# Design review: a minibinder for an ANTAR domain-containing protein

The target is an ANTAR domain-containing protein from the Telluria group.

Target sequence: MSKSELGLVLVKSRWRDADETAREQILLEMKQRGLSITDAIIALTMSKFYTLGEAKAYVSSSSAWHVEAENGKVLHEIAWQALEDFCATSPHMSYSVTET

Starting binder: NLSKSAIKLLFSLLAKEFSEEVIERFLQKMAEILNSKDFSGKTKDEILDEILYEIILEEEDEELKEIASIMFSFNPKNQ

Predicted starting complex, target first:
């Protein structure tokens, strides 16, 4: 069973009826079984309990994952800036972004 | 042009595991997805999350998927 499949099974079987403490334990169990923070976010999103943004916010603020999420913020920002810089030097690329 | 500090930083972080060619293909794929979809009404963080998620789920190139996973949540060394 892949890590993504294991994560989804854990969420689908346990998440709906879990209180906040139990949900934290589910996230911790994912980590203890070797799932990455990405695997946890994907599991919550694929379960349909959360949108991608909601799943990322929930996992990122959890006791199980907040350290990894903070490290990921830096790379997330680097990735966006690199993409923006890359597009600025490529004359055939265009995009639209809403700044509000 | 590597005078752009963010591109240079991205290359330096990934160069131990990925060739410059692979990293450039990753940037090209992100730009391709960015250009192919309507992201009106979304913040830059939301846009990037959707781009990385698409690469992780849909792309066949395992190296691109691995880079996307790293950038989505960072922790390739977990140190």
């Amino acid at each position: 069973m892949s890590k993504s499949e294991l994560g989804l099974v854990l969420v689908k079987s346990r998440w709906r009826d879990a209180d906040e403490t139990a949900r934290e334990q589910i996230l911790l169990e994912m980590k203890q079984r070797g799932l990455s923070i990405t695997d946890a976010i994907i599991a919550l999103t694929m379960s349909k309990f959360y949108t991608l943004g909601e799943a990322k916010a929930y996992v990122s603020s959890s006791s199980a994952w907040h350290v990894e999420a903070e490290n990921g913020k830096v790379l997330h920002e680097i990735a966006w800036q690199a993409l923006e810089d890359f597009c600025a030097t490529s004359p055939h690329m265009s995009y639209s972004v809403t700044e509000t | 042009n590597l005078s752009k500090s963010a591109i240079k930083l991205l290359f330096s972080l990934l160069a131990k595991e990925f060739s410059e060619e692979v990293i450039e293909r990753f940037l090209q794929k992100m730009a391709e997805i960015l250009n192919s979809k309507d992201f009106s009404g979304k913040t830059k963080d939301e846009i990037l999350d959707e781009i990385l998620y698409e690469i992780i789920l849909e792309e066949e190139d395992e190296e691109l998927k691995e880079i996307a996973s790293i950038m989505f949540s960072f922790n390739p060394k977990n140190q």

All structures and outcomes here are computed predictions, not laboratory measurements.

## 1. Position 27

If you change L to F at binder position 27, predicted binding goes down. The ring, in helix 2, keeps leucine's contacts with target A82 and F86 and adds L83. However, binder A6 and L10 lose target A82, and I7 loses target F86, suggesting that the extra bulk displaces helix 1. The starting binder remains the current lead.

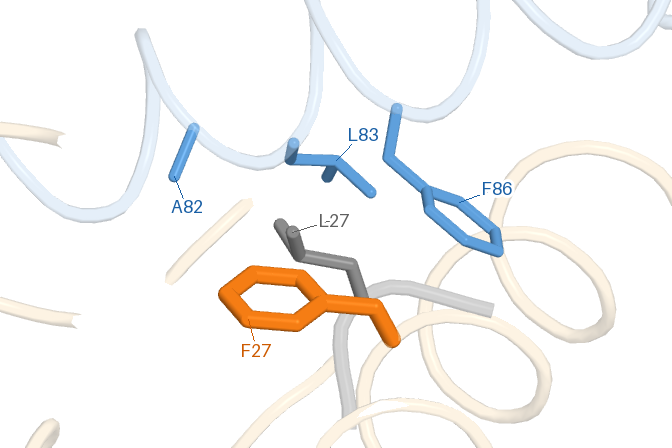
L to F at position 27 beside target A82, L83 and F86, with the old side chain gray, the new one orange and target residues blue. Dashes in these pictures mark polar contacts in a single prediction; the text goes by what most predictions agree on, which may be fewer bonds.

## 2. Position 69

Consider S to R at position 69, which is predicted to improve binding. This helix 4 residue keeps its backbone hydrogen bond to target T38, and the long, positive side chain adds a salt bridge with target D39, the likely source of the gain. This variant becomes the current lead.

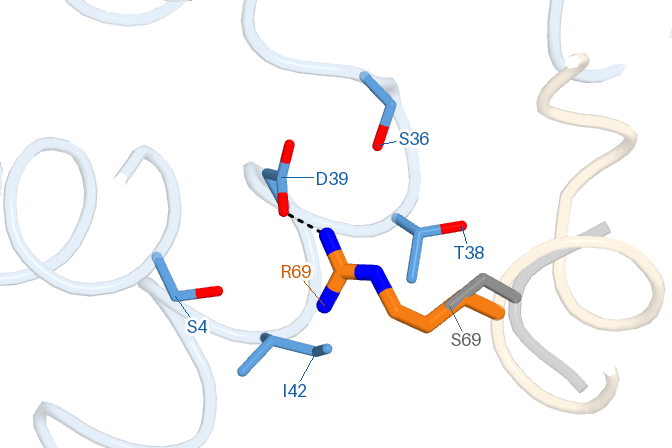
S to R at position 69, near target T38 and D39.

## 3. Positions 71 and 75

When M to V at position 71 and N to D at position 75 are applied, binding should strengthen. In helix 4, valine keeps target A79 but loses L75, while loop residue D75 only grazes target S36. Elsewhere, binder N35 and K42 gain hydrogen bonds to the target backbone at S94 and T98, though D45 loses one to target H76. The binder may settle differently, but neither edit can be credited alone. Both carry forward.

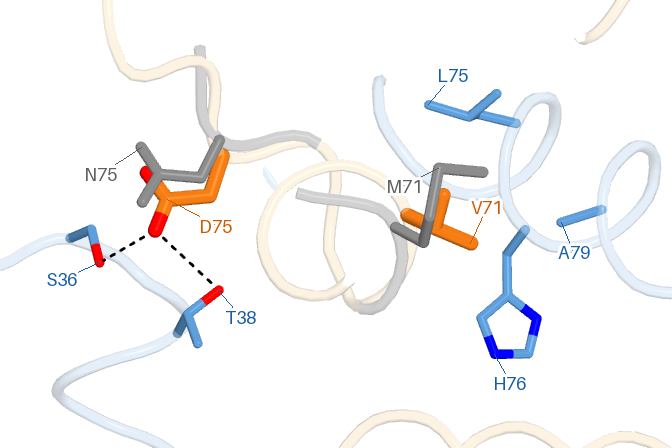
M to V at position 71 and N to D at position 75, with target S36, L75 and A79.

## 4. Position 52

If you change L to E at position 52, predicted binding drops. The helix 3 leucine hardly reaches target H76, whereas glutamate hydrogen-bonds to it. These contacts do not explain the loss; perhaps leucine supports the binder's own fold. The edit is dropped.

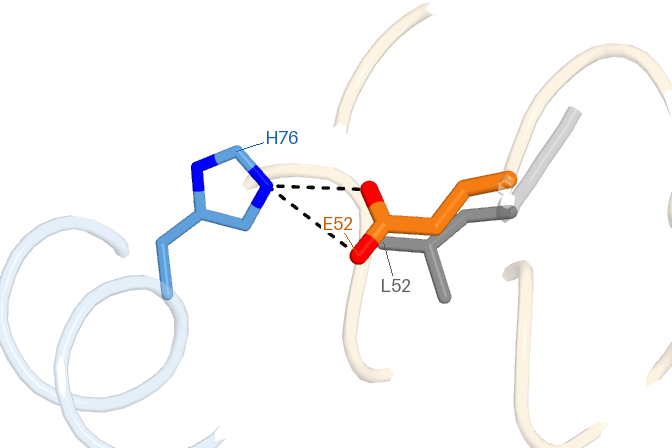
L to E at position 52, beside target H76.

## 5. Position 53

Consider Y to L at position 53, which is expected to worsen binding. From helix 3, tyrosine spans target I42, T45 and L52. Leucine is still hydrophobic but no longer reaches T45, so it probably fills this patch less well. The current lead keeps Y53.

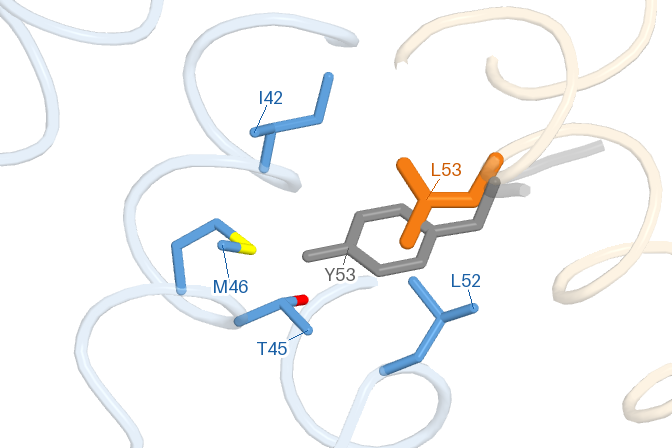
Y to L at position 53, with target I42, T45 and L52.

## 6. Positions 47 and 73

When I to T at position 47 and S to G at position 73 are applied, binding should strengthen. Threonine, branched like isoleucine, preserves helix 3's packing on target W80 and V97. In the loop, glycine replaces a glancing contact with a backbone hydrogen bond to target T38. Its flexibility may allow that bond, although the two edits are not tested separately. Both join the current lead.

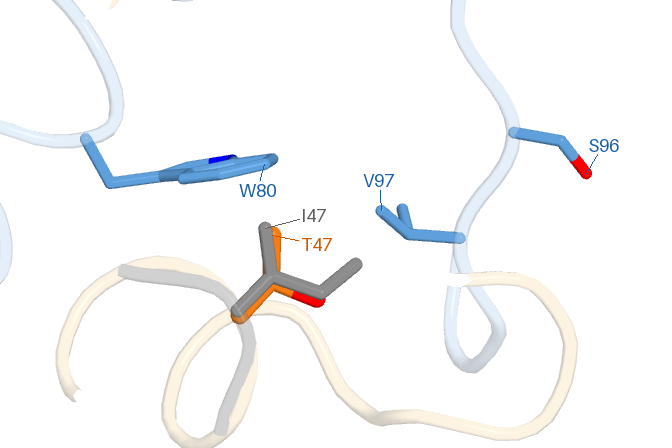
I to T at position 47, with target W80, S96 and V97.

## 7. Position 51

If you change I to E at position 51, predicted binding falls sharply. The isoleucine, in helix 3, only brushes target L83, yet the variant cannot be placed reliably on the target. A charge in this hydrophobic setting may disrupt the binder's core. I51 stays.

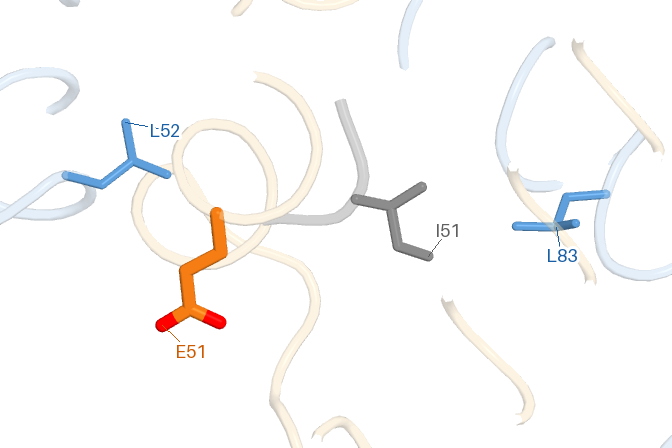
I to E at position 51, overlaid on the current lead's pose with target L52 and L83.

## 8. Position 72

Consider F to L at position 72, which is predicted to improve binding. Leucine keeps target T38 but gives up I41 and L52, while neighboring binder V71 gains packing on target H76 and A79. The smaller side chain may let helix 4 sit more comfortably. This variant becomes the current lead.

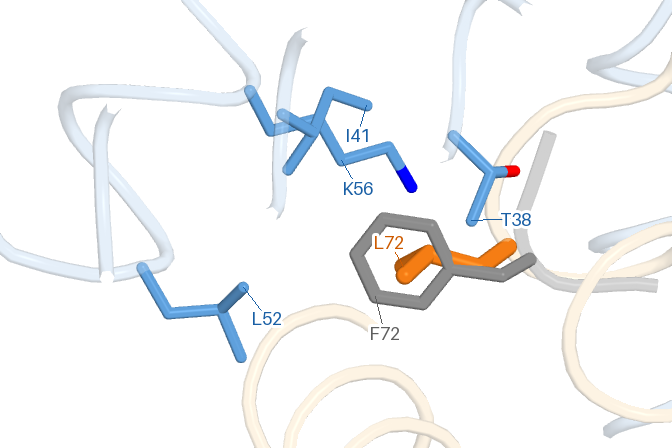
F to L at position 72, with target T38, I41 and L52.

## 9. Positions 40 and 72

When S to R at position 40 and L to R at position 72 are applied, binding should weaken greatly. No dependable pose emerges. The loop serine lies at the fringe of target S96, while the leucine rests on target T38. Arginine at 72 may sit badly near hydrophobic target I41 and positive K56, but either edit could be responsible. Neither is kept.

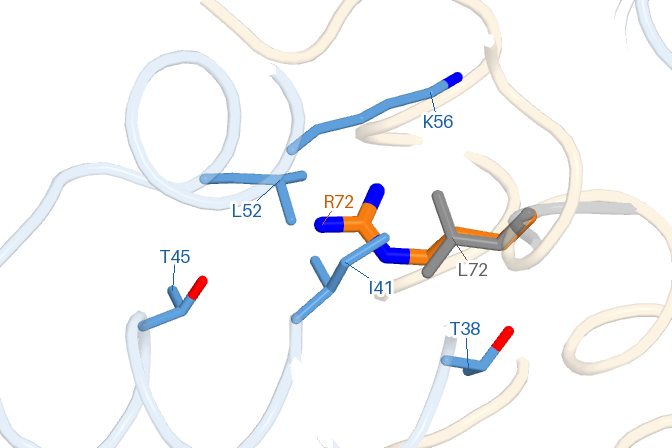
L to R at position 72, overlaid on the current lead's pose with target T38, I41, L52 and K56.

## 10. Positions 70 and 77

If you change I to Y at position 70 and K to L at position 77, predicted binding stays about the same. Tyrosine firms up helix 4's marginal contact with target L75, and loop position 77 has no lasting contact either way. Binder N35 loses target M93 and V71 loses target A79, possibly offsetting the added packing. The current lead stands.

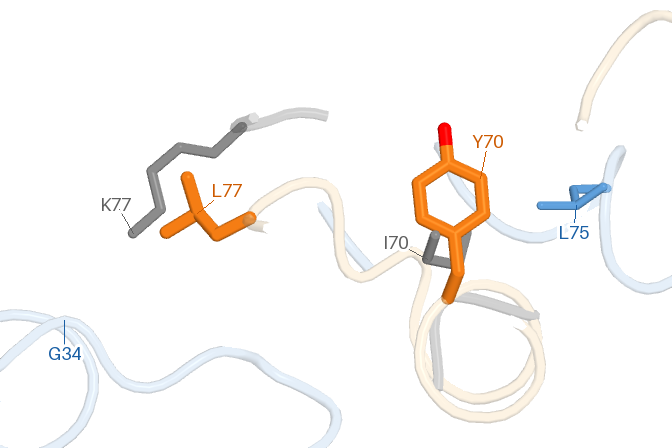
I to Y at position 70 and K to L at position 77, with target G34 and L75.

## 11. Positions 48 and 72

Consider L to Y at position 48 with L to I at position 72, which together are predicted to make binding much worse. In helix 3, tyrosine adds target A79 to leucine's H76 and W80. Isoleucine adds target L52 and a backbone hydrogen bond to K56. However, binder D45, T47 and Y53 lose packing on target H76, W80 and I42, respectively, suggesting that helix 3 shifts. Both edits are dropped.

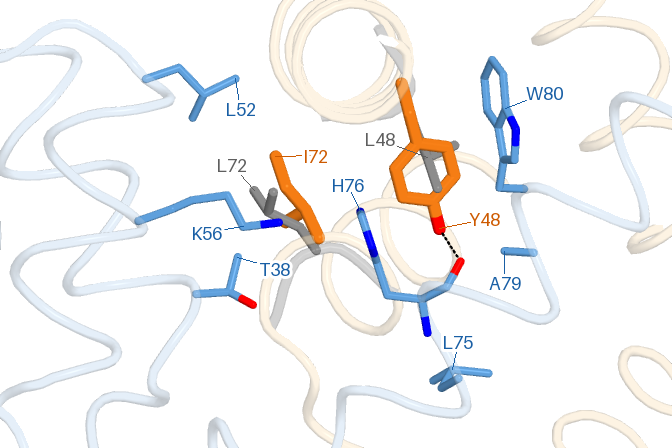
L to Y at position 48 and L to I at position 72, with target T38, L52, K56, H76, A79 and W80.

## 12. Positions 2 and 48

When L to N at position 2 and L to W at position 48 are applied, binding should weaken markedly. Position 2, in helix 1, goes from no stable contact to skimming target D85. Tryptophan keeps target W80 but trades H76 for L83, which binder L34 loses. Crowding at 48 is the likelier cause, though it is not isolated here. The current lead is unchanged.

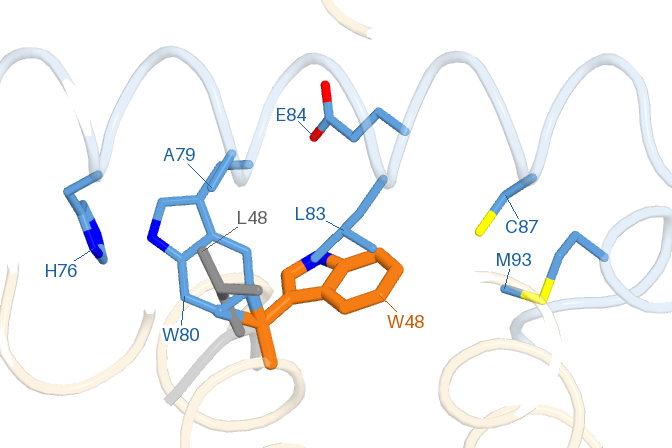
L to W at position 48, with target H76, W80 and L83.

## 13. Positions 3 and 50

If you change S to R at position 3 and E to D at position 50, predicted binding roughly stays put. Position 3, in helix 1, loses faint contacts with target D85 and T89, and arginine forms no salt bridge. In helix 3, either acid only grazes target L52. Both positions appear peripheral, and neither edit is kept.

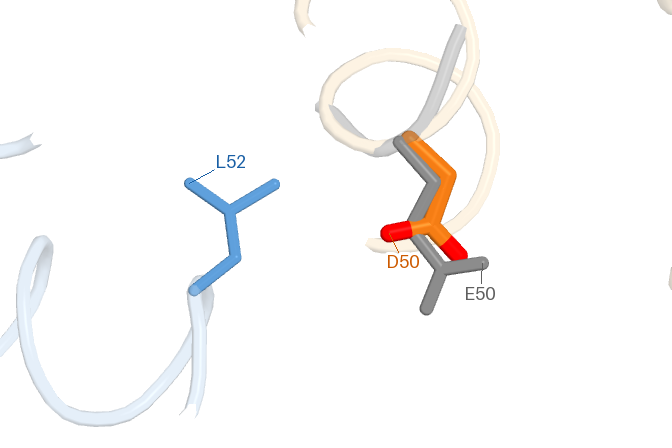
E to D at position 50, beside target L52.

## 14. Positions 45 and 74

Consider D to T at position 45 with F to L at position 74, a pair expected to worsen binding. Threonine preserves helix 3's contact with target H76. In the loop, leucine keeps target G72 but loses L75. The missing ring plausibly costs hydrophobic coverage, although the lost charge at 45 could also matter. The current lead keeps D45 and F74.

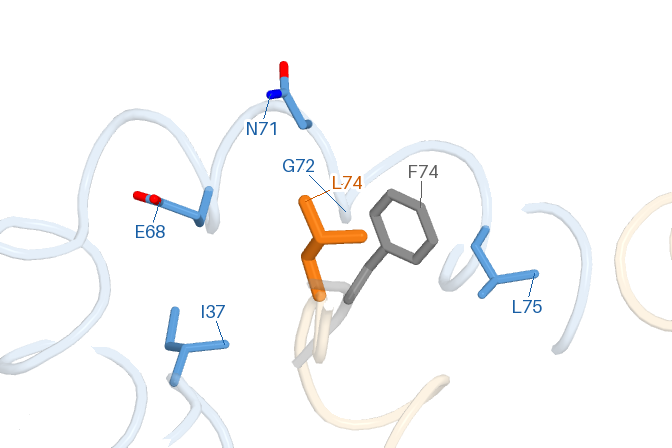
F to L at position 74, with target G72 and L75.

## 15. Position 48

When L to Y at position 48 is applied alone, binding should weaken greatly. Tyrosine keeps target W80 but leaves H76 for L83 and E84. Binder L34, D45 and T47 lose their packing on target L83, H76 and W80, respectively. This edit is thus enough to cause a large predicted loss, and all the aromatic variants at 48 suggest that the site is too tight for a ring. L48 stays.

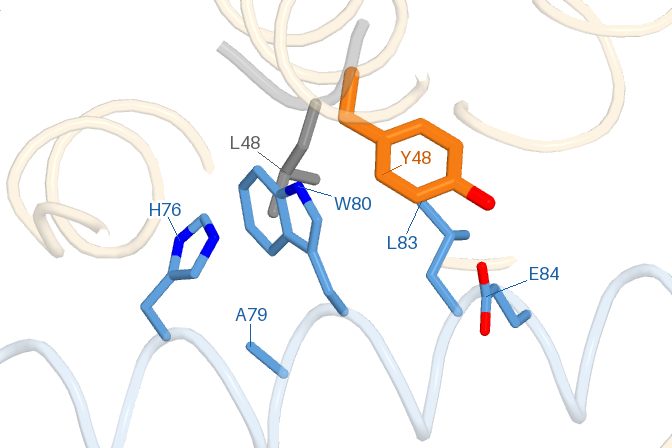
L to Y at position 48, with target H76, W80, L83 and E84.

## 16. Position 53

Consider Y to S at position 53, which is predicted to make binding far worse. Serine retains only target L52, losing both I42 and T45. From tyrosine to leucine to serine, coverage and predicted binding decline together, so this patch appears to need a large side chain. The edit is dropped.

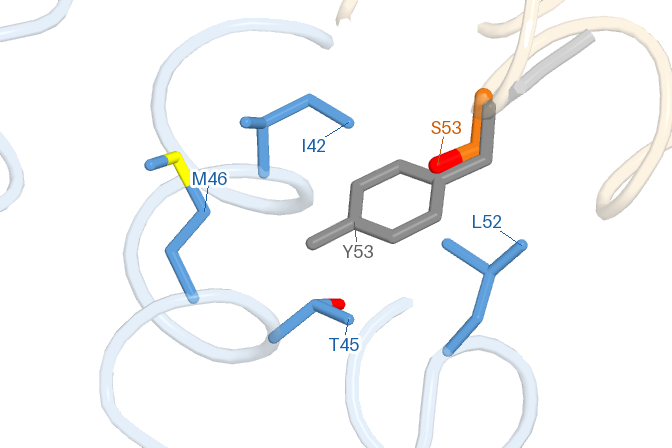
Y to S at position 53, with target I42, T45 and L52.

## The final design and what the target wants

The best design is variant 8, carrying T47, R69, V71, L72, G73 and D75. Its interface is confidently modelled, and its predicted binding is far better than that of the starting binder.

Final sequence: NLSKSAIKLLFSLLAKEFSEEVIERFLQKMAEILNSKDFSGKTKDETLDEILYEIILEEEDEELKEIARIVLGFDPKNQ

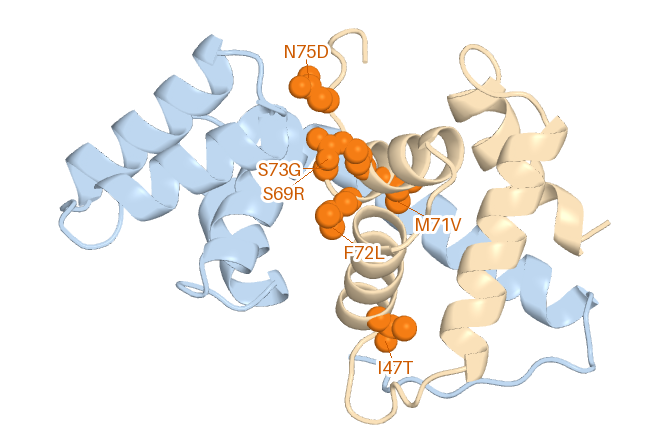
The final complex, with the target pale blue, the binder pale orange and side chains that differ from the start as orange spheres.

The predictions favor close hydrophobic packing along the target helix that runs through H76, W80 and F86. Binder A6, I7, L9, L10, L13, L27, M30 and L34 cover much of it, though only 27 is tested, and there leucine is preferred to phenylalanine. Position 48 favors leucine against target H76 and W80, while 53 favors a large aromatic across target I42, T45 and L52.

Around target T38 and D39, the predictions favor arginine at 69 and leucine at 72. T47, V71, G73 and D75, along with keeping F74, have support only from paired edits. Binder D49 and K44 supply untested salt bridges to target K56 and E99.

The predictions argue against aromatics at 27 and 48, smaller side chains at 53, glutamate at 51 or 52, and the arginine pair at 40 and 72. Extra contacts at an edited position are a poor guide when neighboring binder residues lose theirs.